# Side-chain swaps in a minibinder against a bacterial four helix bundle protein

A helical surface rich in arginine and lysine poses a mixed chemical problem: a partner must accommodate charged groups that are well solvated in water while covering the nonpolar side chains among them. The site studied here, on a bacterial four helix bundle protein, was such a surface. A 64-residue minibinder faced it with two helices and their connecting loop.

Target sequence: MRNQKTSTFEDLTVWQRCRELRKKVSNLVKSFPKIEQFRLVDQMIRSARSVTANIAEGYGRYHYQENIQFCRQARGSLYELLDHFTVALDERYIGQKEFDEFRTEIFESIKILNGYIKYLQKEKISE

Starting binder sequence: NNLSKEERKEAKEIANFILRLLDEAIDEVLDEIEAKGVTEESDRELRIIKAADDRVLQWLKSQQ

Backbone model:
């Protein structure tokens, strides 16, 4: 099926998925103590935003290999976000159930991102 | 950097090959987690893979 609008990173399922995660993180951290505003809250927001920013940056690159490398950087930001969630759990800002749900969502996002990377690898070879 | 143009190209190809192997390793660990749940071993494996992934990506970025 042909995309009817200008092709942008906004059409990518992986970007849309990570955008929703980014929104959930932004909402979650509003409940964290104000002492964390320029510490854990800032780190979590930056990591979540870095995911979508890297996917978007890669999409704008002419060469498939550059796109792939930005996607791997986005994957790194997902791992960093997970580490920040372990801090939130340790500090008891979230419970175990909520932590497990976000961890699952992060792992699902990584799997989708790896699928996108594999797609890009195939497109690079078939050129 | 001390590498010739040809050596630098070869090193980048090796780095990209390593990253493809790490992509597959990540998928394998995540599949294991989906099947059996998170364990101390799977946590350790992902941390090691992440560290390797980061180092190779950082090196490639420095070569641009």

All structures and binding outcomes described here came from computation rather than experimental measurement. Each design was made from, and compared with, the incumbent, meaning the best binder up to that point. Swaps always refer to binder residues.

## 1. R20Y

R20Y was predicted to be a wash. On binder helix 1, R20 had rested against target Q121, whereas tyrosine only grazed Q121 and R72. Binder L46 also lost its packing against target Y79. The aromatic ring appeared to offer no net benefit, and the starting binder remained the incumbent.

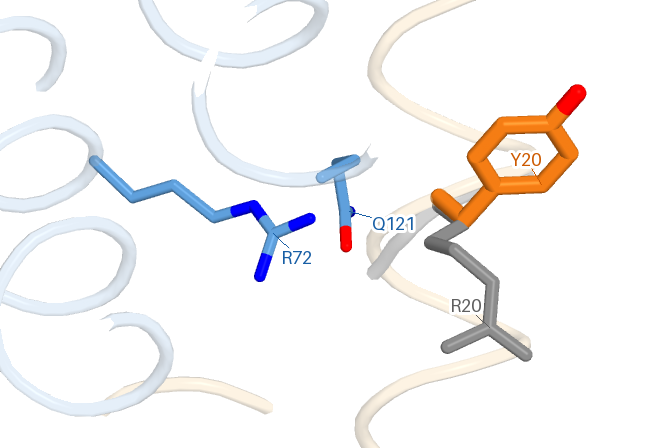
R20Y near target R72 and Q121, with the old side chain in gray, the new one in orange and target residues in blue. These views use one predicted model apiece and draw its polar contacts as dashes; the text follows the consensus of the predictions, so the two can differ.

## 2. L30F and L57F

The binder bearing L30F and L57F was predicted to engage the target far less tightly than the incumbent. L30, on helix 1, had nestled among target F107, I110 and K111, while L57, on helix 2, lay against target R72. The variant could not be placed reliably and was dropped. Rigid rings may have crowded spaces suited to leucine, although neither swap was isolated.

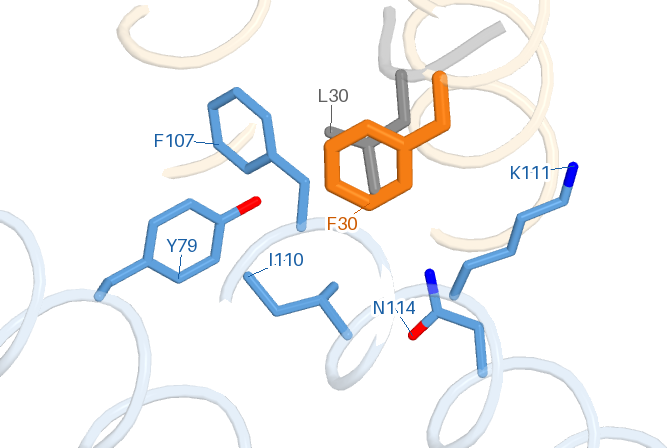
L30F among target Y79, F107, I110, K111 and N114.

## 3. L57Y

The modelled grip of the L57Y variant loosened sharply. Leucine had offered target R72 a compact nonpolar surface; with tyrosine, no dependable binding arrangement emerged. This swap alone sufficed for a large loss, suggesting that the position poorly accommodated a bulky ring with a polar tip. L57 was retained.

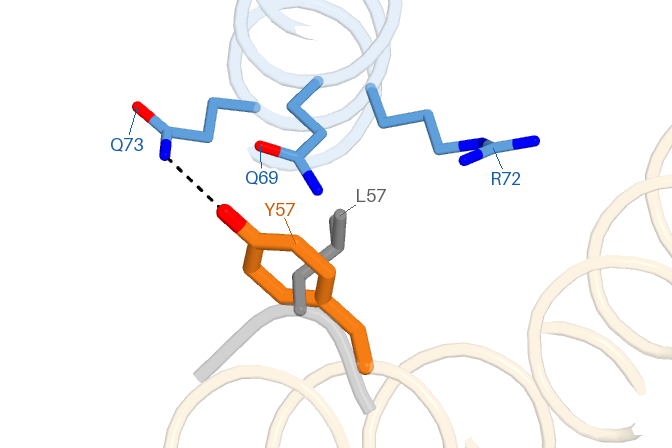
L57Y beside target Q69, R72 and Q73.

## 4. R20D

R20D was computed to be an affinity-neutral change. In place of arginine's packing against target Q121, aspartate formed a hydrogen bond to that residue and a salt bridge to target R72. The cost of desolvating the carboxylate may have offset these interactions. With basic, aromatic and acidic residues faring similarly, position 20 appeared permissive, and the incumbent stood.

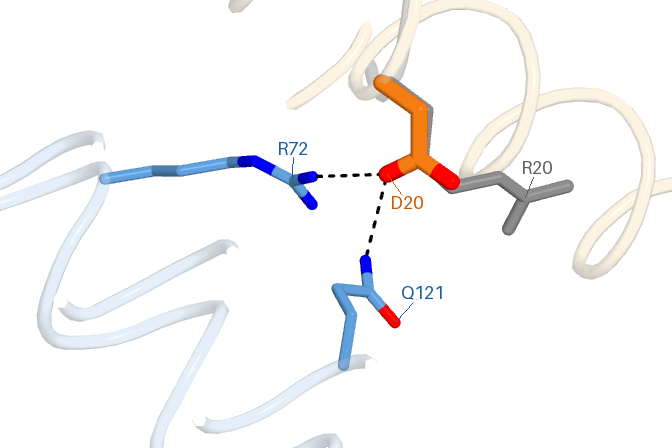
R20D with target R72 and Q121.

## 5. D53A

D53A was predicted to be a major setback. D53, on binder helix 2, had formed a salt bridge with target R75, which alanine's methyl group cannot replace. The variant had no trustworthy placement, consistent with that charge pair helping to anchor the helix. The aspartate stayed.

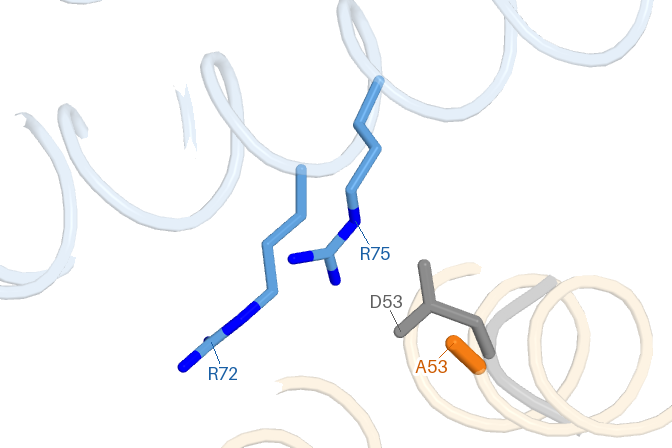
D53A overlaid on the earlier design's pose, near target R72 and R75.

## 6. D23N and L46F

With D23N and L46F, the binder was expected to hold the target much less tightly than the incumbent. D23, on helix 1, had bridged target R72 and R75, and L46, on helix 2, had contacted target Y79 and F107. The new complex was too uncertain to interpret. Asparagine keeps aspartate's approximate shape without its charge, and phenylalanine adds bulk; either could have been responsible, and neither was kept.

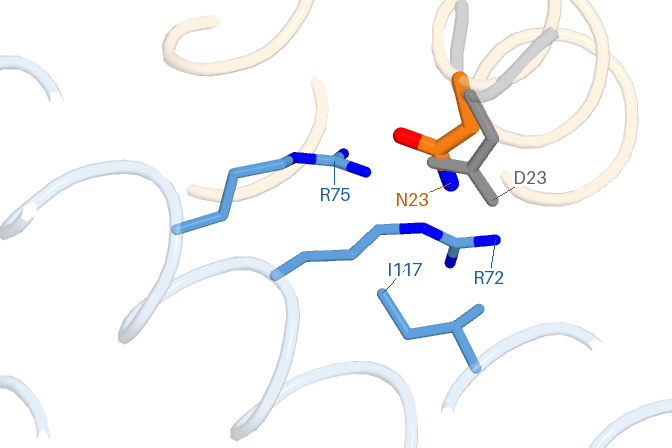
D23N superimposed on the earlier pose, with target R72, R75 and I117.

## 7. L19H and L57F

The predicted grip of the L19H/L57F variant slackened greatly. Both leucines had leaned on target R72, L19 from helix 1 and L57 from helix 2. Flanking that arginine with rings may have crowded it, but the variant gave no reliable structure in which to check. Both swaps were discarded, their separate effects unresolved.

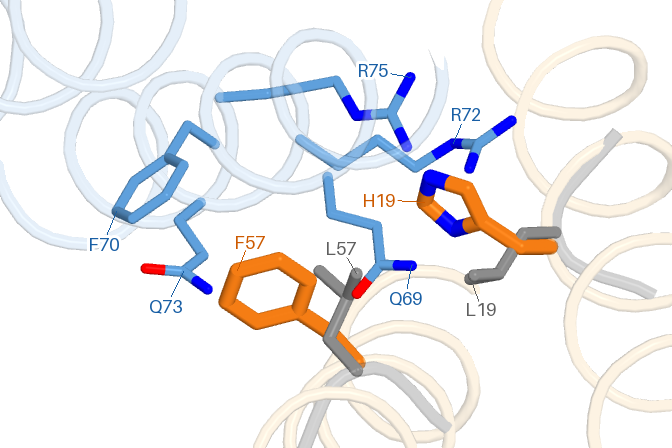
L19H and L57F laid onto the earlier pose, with target Q69, F70, R72, Q73 and R75.

## 8. L19G

L19G was an affinity-enhancing change in the modelled complex. Glycine retained only a glancing contact with target R72, while binder N16 added packing against its hydrogen-bond partner, target Q65. Removing the side chain may have let this part of helix 1 settle more favorably, outweighing glycine's usual cost to helix stability. The L19G binder became the incumbent.

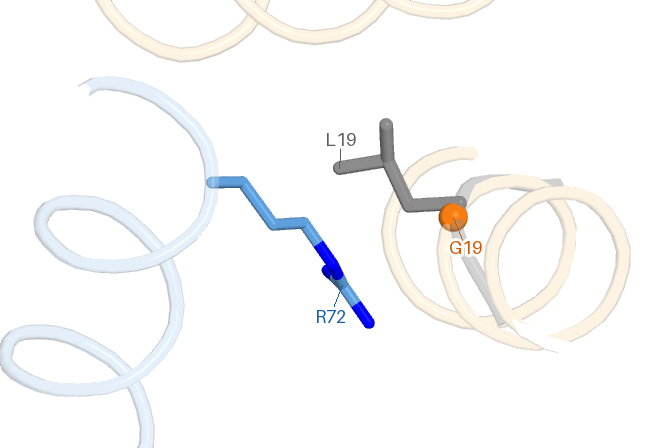
L19G next to target R72.

## 9. D31A and I33L

Together, D31A and I33L were a severe predicted setback. On helix 1, D31 had paired with target K111, and I33 had lain against target F107. No credible binding mode was found after the swaps. Loss of the salt bridge, altered branching beside the aromatic ring, or both could account for this. Neither swap was adopted.

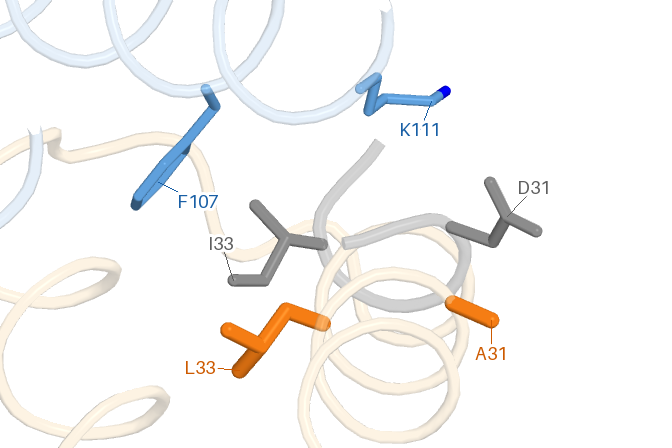
D31A and I33L overlaid on the earlier pose, beside target F107 and K111.

## 10. R47H

The binder bearing R47H was predicted to engage the target about as tightly as the incumbent. Neither arginine nor histidine at this helix 2 position made a persistent target contact, in keeping with the unchanged outcome. The incumbent kept R47.

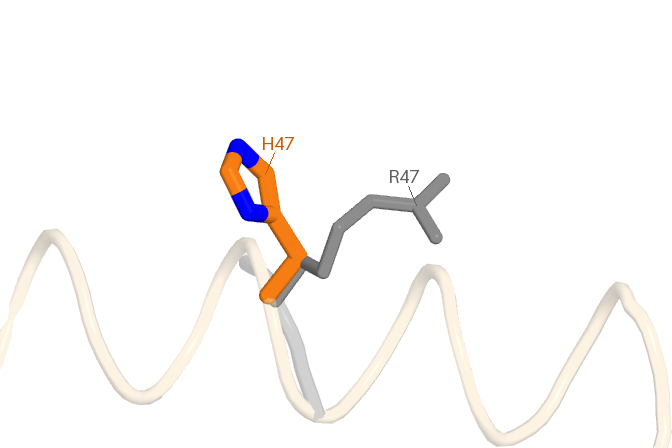
R47H, with no target residue near enough to be drawn.

## 11. L57K and L60N

The computed grip of the L57K/L60N variant weakened drastically. In the incumbent, L57 sat against target R72 and Q73, and L60, further along helix 2, brushed target Q69. The variant's placement was uncertain. Lysine plausibly introduced repulsion near R72, although asparagine, a poor helix former, may also have contributed. Both leucines were retained.

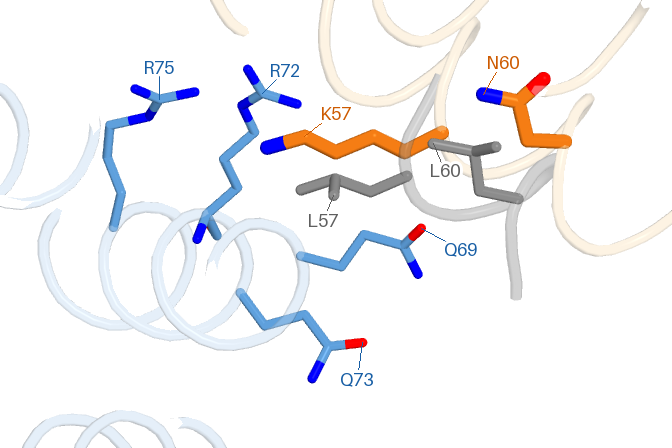
L57K and L60N superimposed on the earlier pose, with target Q69, R72, Q73 and R75.

## 12. E24D and K50I

The combination of E24D and K50I was predicted to enhance affinity. On helix 1, the shorter acid preserved the salt bridge to target K118. On helix 2, isoleucine took over lysine's contact with target Y79, and binder L57 gained packing against target Q69.

Isoleucine may have suited the tyrosine ring better while removing a positive charge near a basic surface, and aspartate has less flexibility to lose on pairing than glutamate. The credit could not be divided. Both swaps joined L19G in the new incumbent.

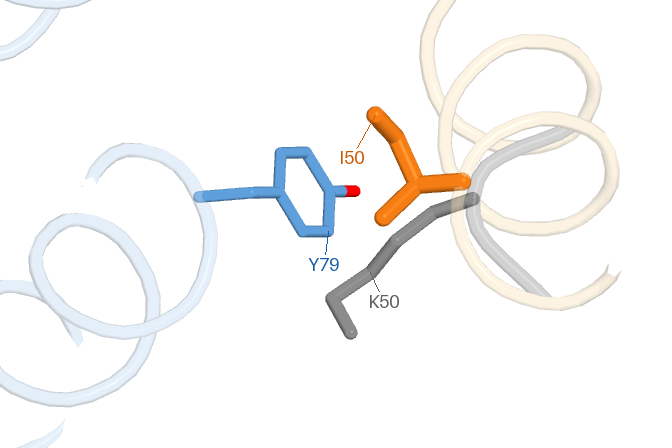
K50I beside target Y79.

## 13. V38D and D53G

V38D with D53G was expected to be a substantial step backward. V38, in the binder loop, had rested against target R103, and D53 had paired with target R75. Although an aspartate could in principle pair with R103, no convincing complex resulted, and the design was set aside. Given the D53A result, losing the acid at position 53 may have been enough, leaving the effect of V38D unknown.

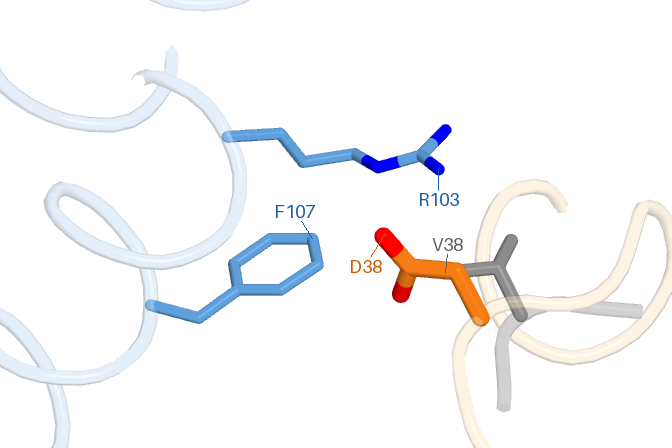
V38D laid onto the earlier pose, near target R103 and F107.

## 14. L57E

The L57E binder was modelled as engaging the target far less tightly than the incumbent. Leucine had packed against target Q69 and R72; glutamate kept no lasting target contact, and the binder shifted position. An opposite charge near R72 thus did not substitute for leucine, suggesting that nonpolar fit mattered more here. The swap was rejected.

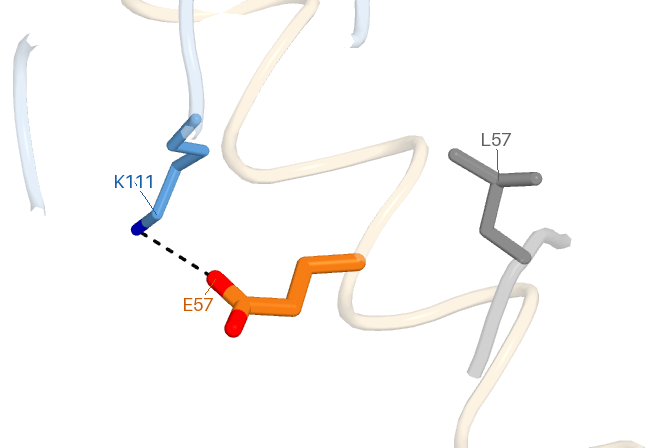
L57E with target K111, the old binder overlaid on the new pose.

## 15. D23L and I33L

The predicted grip of the D23L/I33L variant loosened markedly. D23L removed the carboxylate shared by target R72 and R75, while I33L reshaped the side chain that had met target F107. The binder could not be positioned with confidence. Depriving those arginines of a countercharge was a plausible cause, but I33L had also appeared in an earlier unfavorable pair and could not be excluded. The incumbent was unchanged.

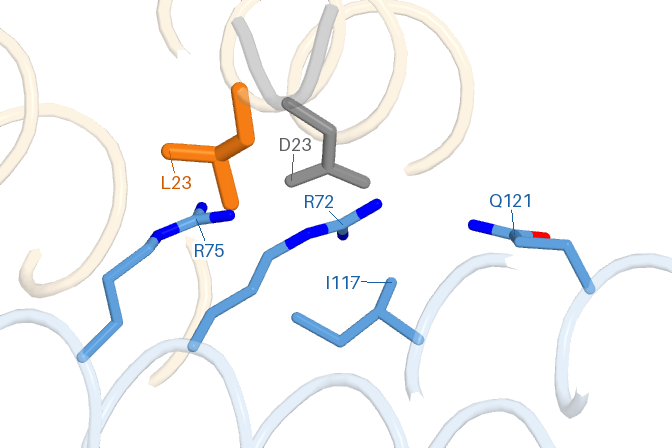
D23L superimposed on the earlier pose, with target R72, R75, I117 and Q121.

## 16. D23R and E34Q

D23R with E34Q was computed to be a strongly affinity-reducing change. On helix 1, D23R put a positive charge where aspartate had paired with target R72 and R75, and E34Q neutralized a salt-bridge partner of target K111. No well-defined complex emerged. Both swaps probably eroded charge complementarity, in unknown proportions, and neither was carried forward.

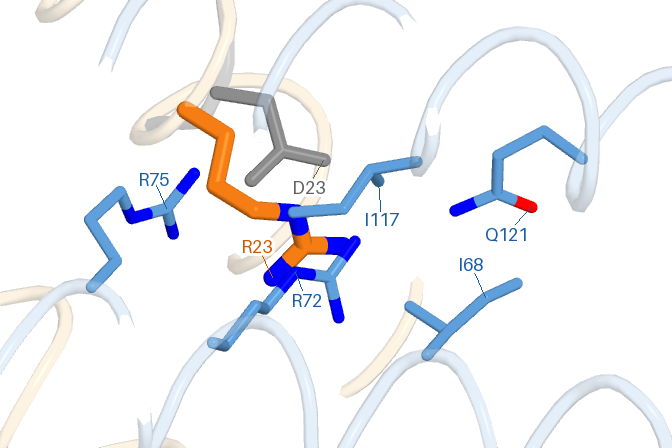
D23R overlaid on the earlier pose, among target I68, R72, R75, I117 and Q121.

## 17. R47Q

R47Q was predicted to be a large setback. In this incumbent, R47 made only marginal contact with target Y79. Glutamine had no consistent target contact, and binder N16 lost its packing against target Q65. These small changes did not explain the size of the loss, particularly as histidine had been tolerated in an earlier incumbent. R47 was kept.

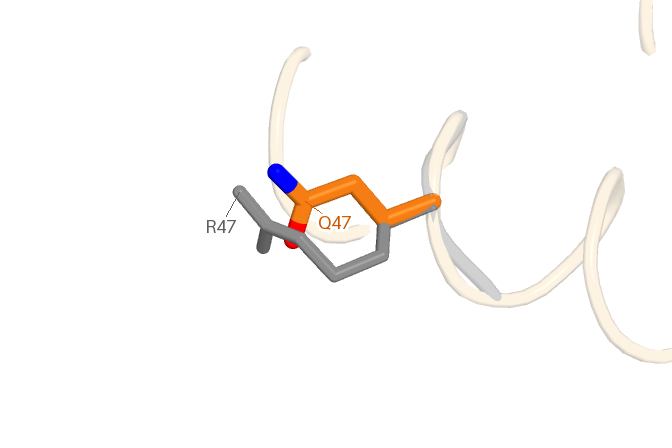
R47Q with the old binder laid onto the new pose and no target residue close enough to show.

## The resulting binder

The best design was design 12, carrying L19G, E24D and K50I. Its predicted binding was far better than that of the starting binder, and its interface was modelled with confidence.

Final binder sequence: NNLSKEERKEAKEIANFIGRLLDDAIDEVLDEIEAKGVTEESDRELRIIIAADDRVLQWLKSQQ

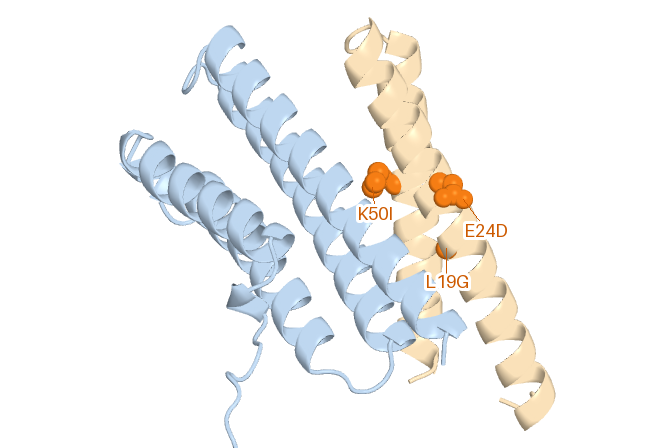
The whole final complex, with the target in pale blue, the binder in pale orange and side chains that differ from the start as orange spheres.

## What the predictions favored

The predictions favored a binder that met the target's basic residues with well-placed acids: D23 against R72 and R75, D53 against R75, D24 and D27 against K118, and D31 and E34 against K111. Evidence was most direct for D53, the only acid removed on its own. Every design replacing D23 also fared badly, though always with a second swap. Hydrogen bonds from binder N16 to target Q65 and from binder D27 to target N114 completed the polar contacts.

Among these charges, the preferred binder presented aliphatic side chains. Its L30, I33, L46 and I50 covered the target patch formed by Y79, F107 and I110, while its I26 and V38 lay against target R75 and R103, respectively. Binder L57, against target Q69 and R72, appeared especially selective, since tyrosine and glutamate each caused a large predicted loss. The gains came from glycine at position 19 and from aspartate at 24 combined with isoleucine at 50, whereas position 20 accepted varied chemistry without benefit.

The predictions argued against removing interfacial acids, placing aromatic or charged residues at position 57, and using glutamine at position 47. Less directly, because the swaps came in pairs, they also disfavored rings at positions 19, 30 and 46 and leucine at position 33.